The target is a bacterial YdhG-like domain-containing protein.

Target sequence: MTDESSPSSRIDAKLEALADWRGEALARVRKLIHAADPEVIETVKWAKPTNPSGVPTWEHAGIICTGEVYKAYVKLTFARGAALDDPAGLFNAGFGGGTRRAIDLREGDDLDAAAFKTLVAEAVALNVGKASGTSG

Starting minibinder sequence: QEEEEEREQEFYSEYADDFAAWLARRYPEAVYLVGLRLSQLSRAERRRFNALFDEFFLSQGSSQ

Modelled complex:
């Protein structure tokens, strides 16, 4: 029997299976991403036998961010985070990268919803701007 | 410090197979970097690893 679910359905199943604060946190993040960019595309990448559900990935003219789930934290990786203006200081990880940055969320962390949506909107604008700006 | 390095290693391990396959096509001489732990890389190797991973990660989107 083959079960080929849509990316959004695969993300639904992953979050439901977590059944703890990590699933709730990522579900909240997912809603904020869609609120910030109603045209965002959900996909799942990098599925493998050790992680068959893969990594939830949000795209608009390229990767906006990914949501990795670990035992004690959730990591939100922004592919172009280093180029974003982050006045609220949401990025707290990924500083070894030249372009990417990350937000590590632990149990009990309070993610500033307005600041996060602004960060997502900036990431979308950057991707869209690079797509049109590269013609120059 | 040790916890921060462990989290970085966990992150890269998530992508190791896909990154190695991508490297084998684009930068075959660098594939060995994925077979090492971050703590085993020299400063120069760490810089190259990070730069190549950034390129890999950005290449994974549907359009750039």
């Amino acid at each position: 029997m083959t079960d080929e679910s849509s990316p959004s359905s695969r993300i639904d199943a992953k979050l439901e299976a977590l059944a703890d604060w990590r699933g709730e946190a990522l579900a909240r993040v997912r809603k904020l991403i869609h609120a910030a960019d109603p045209e965002v595309i959900e996909t799942v990448k990098w599925a493998k036998p050790t992680n068959p559900s893969g990594v939830p990935t949000w795209e608009h003219a390229g990767i906006i961010c990914t949501g990795e789930v670990y035992k004690a934290y959730v990591k939100l990786t922004f592919a172009r985070g280093a180029a974003l203006d982050d006045p609220a200081g949401l990025f707290n990880a990924g500083f070894g990268g030249g372009t990417r940055r990350a937000i590590d969320l632990r149990e009990g962390d309070d993610l500033d919803a307005a600041a996060f949506k602004t960060l997502v909107a900036e990431a979308v604008a950057l991707n869209v701007g690079k797509a049109s700006g590269t013609s120059g | 410090q040790e916890e921060e390095e462990e989290r970085e290693q966990e992150f890269y391990s998530e992508y190791a197979d896909d990154f190695a396959a991508w490297l084998a096509r684009r930068y075959p001489e660098a594939v060995y970097l994925v077979g090492l732990r971050l703590s085993q890389l020299s400063r120069a190797e760490r810089r190259r690893f990070n730069a190549l991973f950034d390129e890999f990660f950005l290449s994974q989107g549907s359009s750039q």

All structures and binding effects described here are computed predictions, not measurements.

The first step makes the mutations E10->W, D17->Q and S62->K, and predicted binding is essentially unchanged. On the binder's first helix, W10 still rests against target Y70, trades a hydrogen bond to target Y73 for one to E68, and adds packing with V55 and E68. Q17 reaches target K48, while the loop residue K62 loses the backbone hydrogen bond to target E59. Gains and losses may cancel, and the starting sequence remains the working design.

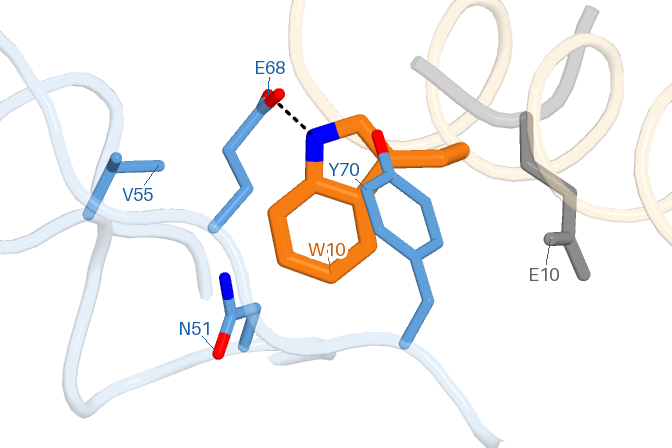
E10->W beside target N51, V55, E68 and Y70, with the old binder laid onto the new pose, the old side chain gray, the new one orange and target residues blue. These views use one predicted model apiece and draw its polar contacts as dashes; a bond that most other predictions lack is treated as absent in the text.

With E8->T, E10->L and D54->N, the modelled interface deteriorates sharply, and the binder can no longer be placed reliably. D54, on its third helix, normally forms a salt bridge with target R100 and hydrogen bonds to the backbone of target G98 and T99. Asparagine has a similar shape but no charge, a plausible cause, although the other mutations may contribute. None is kept.

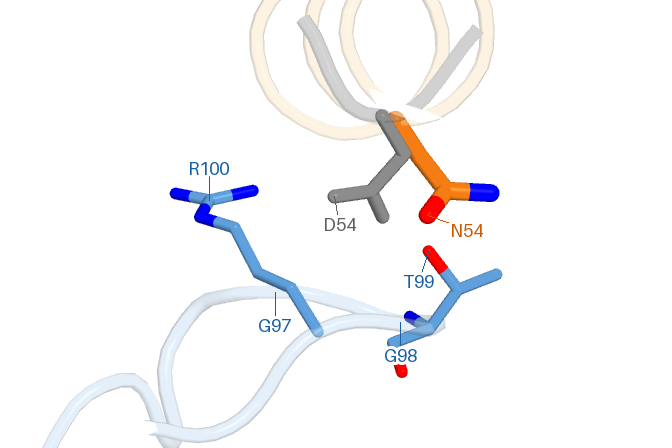
D54->N, laid onto the earlier design's pose, with target G97, G98, T99 and R100.

D54->H alone is predicted to impair binding severely and is discarded. Again no dependable pose emerges, this time because of position 54 by itself. A small carboxylate can accept hydrogen bonds from a loop's backbone while pairing with arginine, and the bulkier, mostly neutral histidine probably cannot do both jobs.

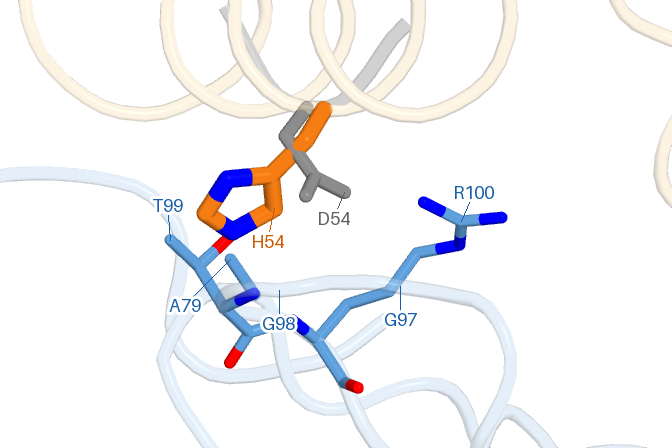
D54->H, laid onto the earlier design's pose, among target A79 and G97 to R100.

The next step combines Y15->Q, N50->Q and D54->W, and the modelled interface deteriorates greatly, leaving the binder's placement uncertain. In the working design, Y15 lies against target W46 and hydrogen bonds to target E68, while N50 bonds to the backbone of target G96. Replacing D54 with a large, uncharged ring could be enough to explain the result, so little can be concluded about the other two mutations. All are dropped.

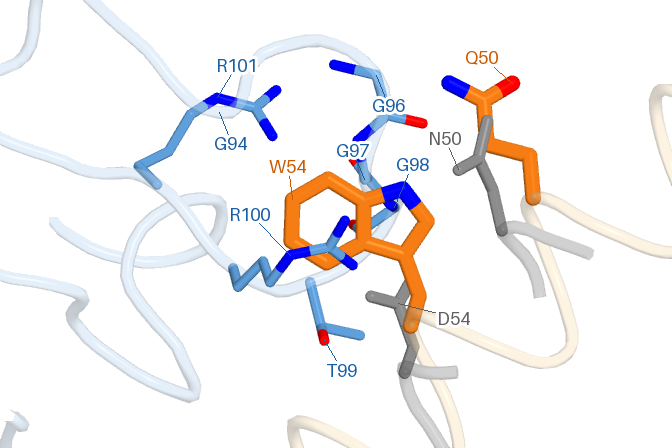
D54->W and N50->Q, laid onto the earlier design's pose, near target G94 and G96 to R101.

E14->T, on the first helix, is predicted to improve binding. Glutamate had a backbone hydrogen bond with target K48 and another hydrogen bond to target N51, whereas threonine only grazes target W46, K48, V55 and E68. Other contacts are lost too, including the salt bridge from binder R7 to target D104, so the contacts do not explain the gain. Removing a negative charge near target E68 is one possible benefit. T14 enters the working design.

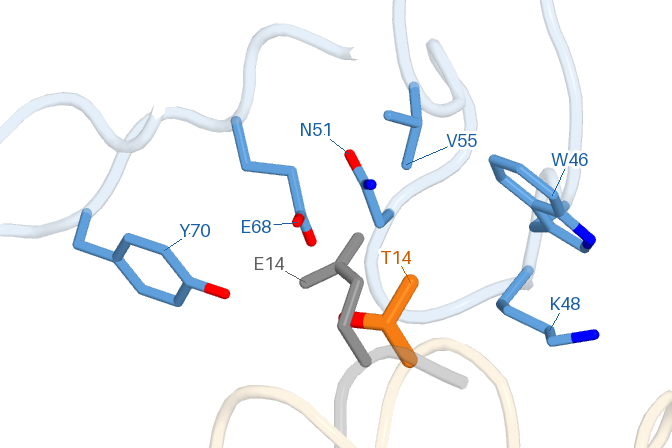
E14->T with target W46, K48, N51, V55, E68 and Y70.

After S13->E, N50->S and F56->W, the modelled interface improves. E13 makes a backbone hydrogen bond with target K48, where serine had no lasting contact. On the third helix, S50 bonds to the backbone of target G96, which N50 was by now only brushing. W56 turns a marginal contact with target W46 into real packing, as its larger ring might allow. Elsewhere, binder R7 and E8 gain salt bridges with target D104 and R100, respectively. The credit cannot be divided, and all three mutations are carried forward.

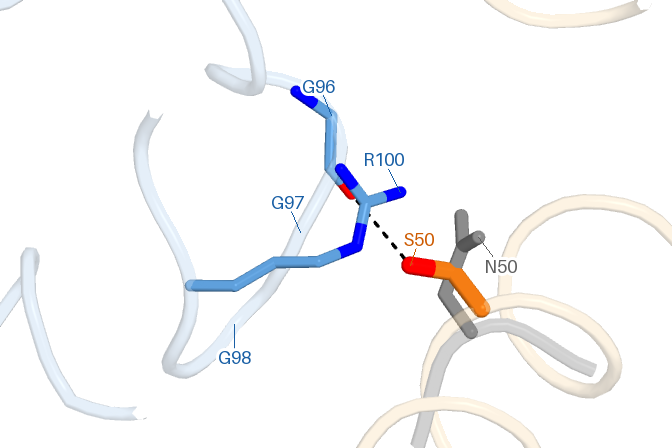
N50->S beside target G96, G97, G98 and R100.

Together, T14->I, A20->R and S62->R are predicted to impair binding. In the working design, T14 now hydrogen bonds to target Y70. Isoleucine keeps the backbone bond with target K48 but has no hydroxyl, and instead sets a nonpolar group against target E68 and Y70, which may suit that polar patch less well. R20 makes no stable contact, and the backbone bond at binder position 62 moves from target K45 to E59. The working design stays as it is.

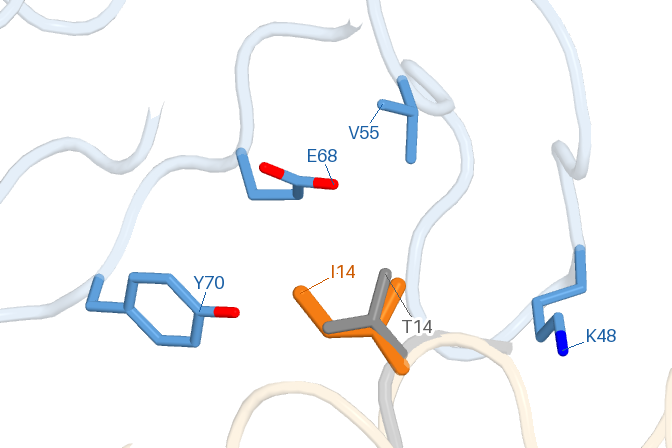
T14->I with target K48, V55, E68 and Y70.

The modelled interface responds to F11->N, L58->D and Q60->V by deteriorating badly. F11 had packed against target E68, K75, T77 and R100; the smaller asparagine retains only K75 among these and forms hydrogen bonds to target Y70 and Y73. D58 gives up leucine's packing on target A79, R80 and T99, and scarcely reaches R80 despite their opposite charges. V60 loses glutamine's hydrogen bonds with target K45 and W46. Any of these losses could matter, and the set is rejected.

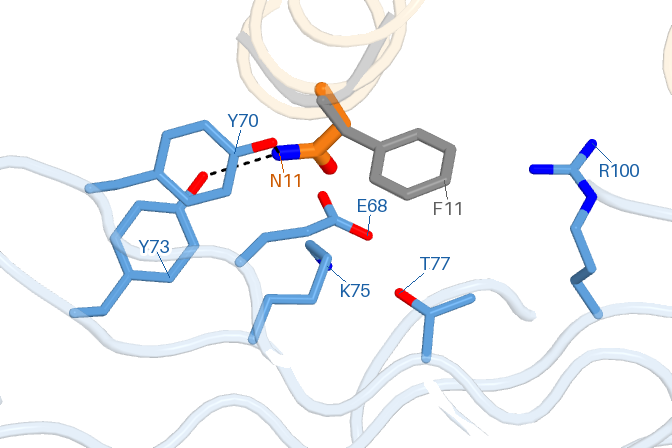
F11->N among target E68, Y70, Y73, K75, T77 and R100.

Q60->E, on the third helix, leaves predicted binding about level. Glutamate preserves the backbone bond with target K45 as well as the hydrogen bond and packing with target W46. This suggests that length and hydrogen bonding matter more here than the added charge. The working design keeps Q60.

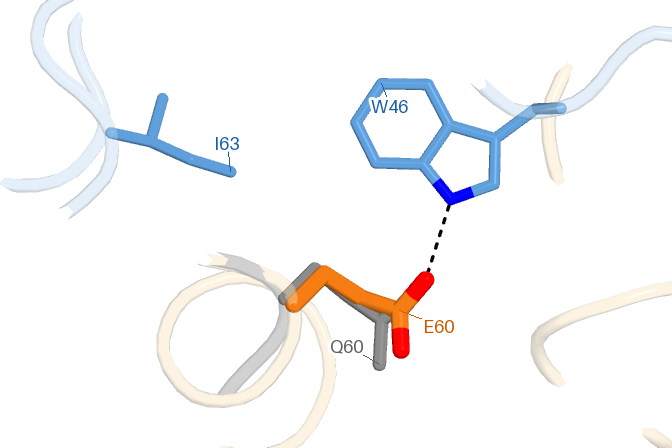
Q60->E beside target W46 and I63.

A step with R7->N, D18->W and L58->R makes no appreciable difference to predicted binding. N7 still touches target Y73 but sheds both a salt bridge with target D104 and a like-charge encounter with target R106. W18 extends its position's packing from target W46 to A47 and K48. R58 packs on target R80 and T99 and hydrogen bonds to the latter, at the price of bringing two positive charges together. These effects may offset one another, and none of the mutations is adopted.

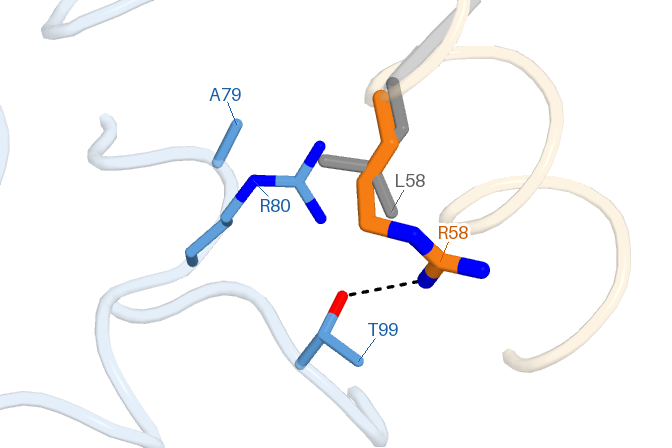
L58->R with target A79, R80 and T99.

When Y12->Q, D17->P and L41->M are introduced, the modelled interface improves. Q12 gives up tyrosine's hydrogen bond and packing with target R100, while proline's nonpolar ring settles against target K48, which D17 hardly touched. Binder position 41, in a loop, has no steady contact before or after. The whole pose shifts: binder E3 now packs on target Y73, binder E6 engages target Y70 and the backbone of K71, and binder R7 leaves both D104 and R106 of the target. The gain may come from this repositioning rather than any one contact. All three mutations join the working design.

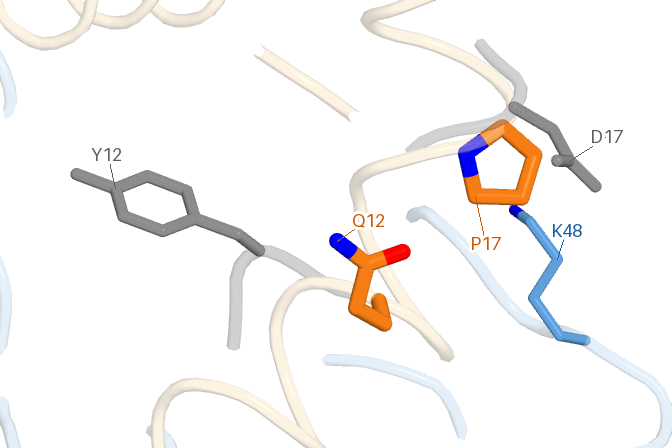
Y12->Q and D17->P with target K48, the old binder laid onto the new pose.

S62->A is predicted to be roughly neutral for binding. Serine's hydrogen bonds with target E59 give way to faint contact with target E59, A61 and G62. Bonds from a loop near the binder's end may be worth little, since such tails tend to be mobile and exposed to water. S62 stays.

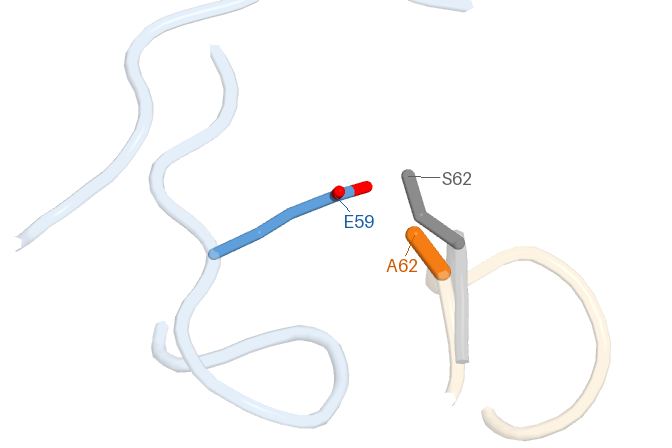
S62->A next to target E59.

The combination Y15->D, S50->T and Q60->L is predicted to impair binding heavily and is set aside. No trustworthy pose remains, so only the old contacts offer clues. Aspartate removes the ring that lay on target W46 and would put an acid near target E68, tyrosine's hydrogen bond partner. Leucine cannot supply glutamine's side-chain bond to target W46. S50 was only skimming target G97, which makes it a less likely cause, though no mutation is isolated.

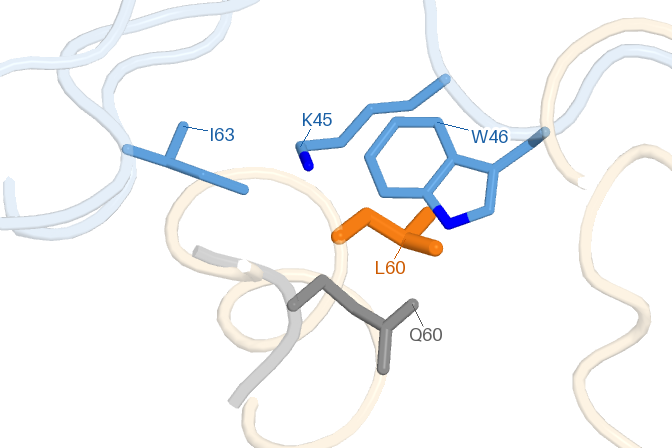
Q60->L, laid onto the earlier design's pose, near target K45, W46 and I63.

With D54->M alone, the modelled interface deteriorates drastically, and the binder finds no convincing placement. Even after the shift in pose, D54 bonds to both the backbone and side chain of target T99 and pairs with target R100. Methionine is flexible but uncharged, which supports the inference that this site needs aspartate's polar chemistry. D54 is retained.

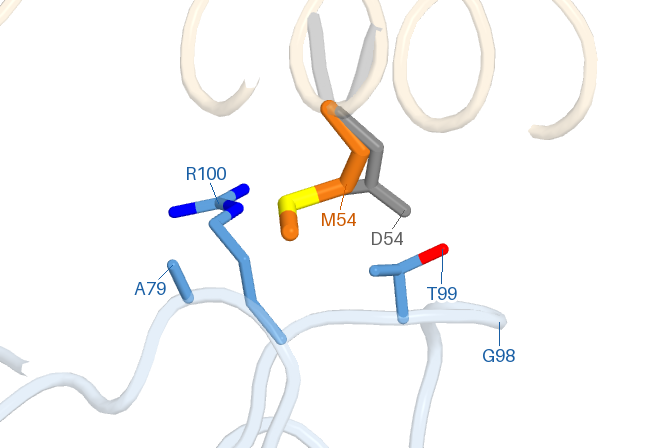
D54->M, laid onto the earlier design's pose, with target A79, G98, T99 and R100.

Next come E6->R, T14->I and F19->M, which are predicted to impair binding greatly. R6 loses glutamate's packing on target Y70 and K71 and its bond to the K71 backbone, and ends up near the like-charged target R106. I14 contacts target K48 and Y70, while position 19 of the binder stays out of steady contact. Binder E3 and R7 also lose contacts with target Y73. The charge reversal is a reasonable suspect, but T14->I has appeared in a setback before and may share the blame. Nothing is carried forward.

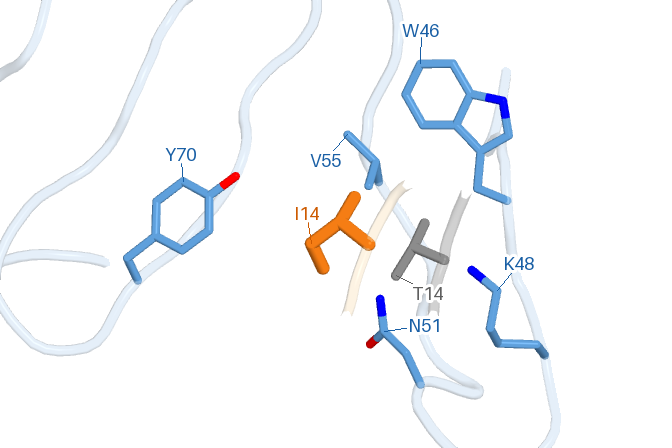
T14->I among target W46, K48, N51, V55 and Y70.

F53->E, on the third helix, makes the modelled interface deteriorate steeply and is not kept. Phenylalanine had packed against target R100, and glutamate forms a salt bridge with it instead. Meanwhile, binder E3 and E6 lose contacts with target Y73, Y70 and K71. The ring probably helps seat the binder in a way that an extra charge pair cannot, so a new salt bridge is not in itself a sign of progress.

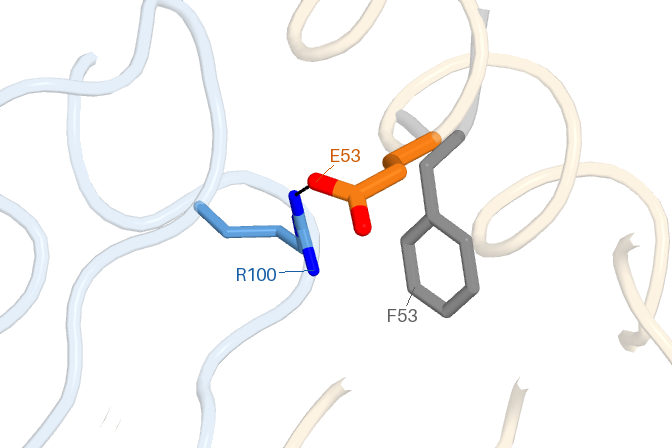
F53->E beside target R100.

The best design overall is the working design carrying Y12->Q, S13->E, E14->T, D17->P, L41->M, N50->S and F56->W. It is predicted to bind far better than the start, and its interface is modelled with confidence.

Final sequence: QEEEEEREQEFQETYAPDFAAWLARRYPEAVYLVGLRLSQMSRAERRRFSALFDEWFLSQGSSQ

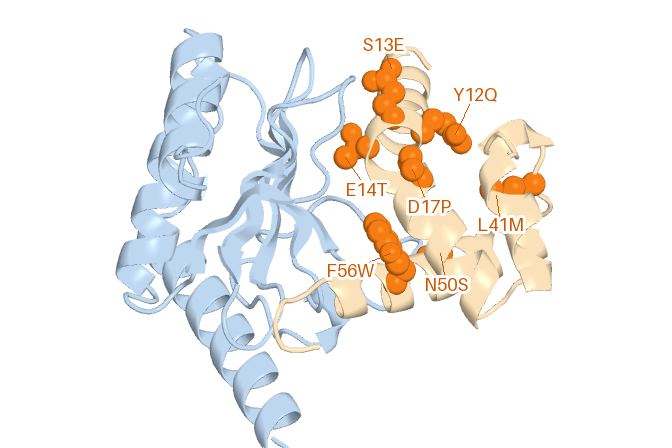
The whole final complex, with the target pale blue, the binder pale orange and side chains that differ from the start as orange spheres.

Against this target, the predictions most clearly favor two residues on the binder's third helix, both supported by single mutations: aspartate at 54, engaging target T99 and R100, and phenylalanine at 53, lying against that same arginine. Around them, the final model places hydrophobic W56, F57 and L58 across target W46, I63, T66, A79 and R80. Binder position 60 accepts glutamine or glutamate, both able to hydrogen bond to target W46.

On the first helix, the predictions favor threonine over glutamate at 14. Less directly, they favor tyrosine at 15 for target W46 and E68, and acidic residues at 2, 3 and 6 near target K71 and R106, with P17 and D18 meeting target K48. Binder position 62 appears tolerant. The clearest things to avoid are replacing D54 and exchanging the F53 ring for an acid. Grouped mutations also argue, more tentatively, against a positive charge at 6, isoleucine at 14, loss of the ring at 11 or 15, aspartate at 58 and a nonpolar side chain at 60.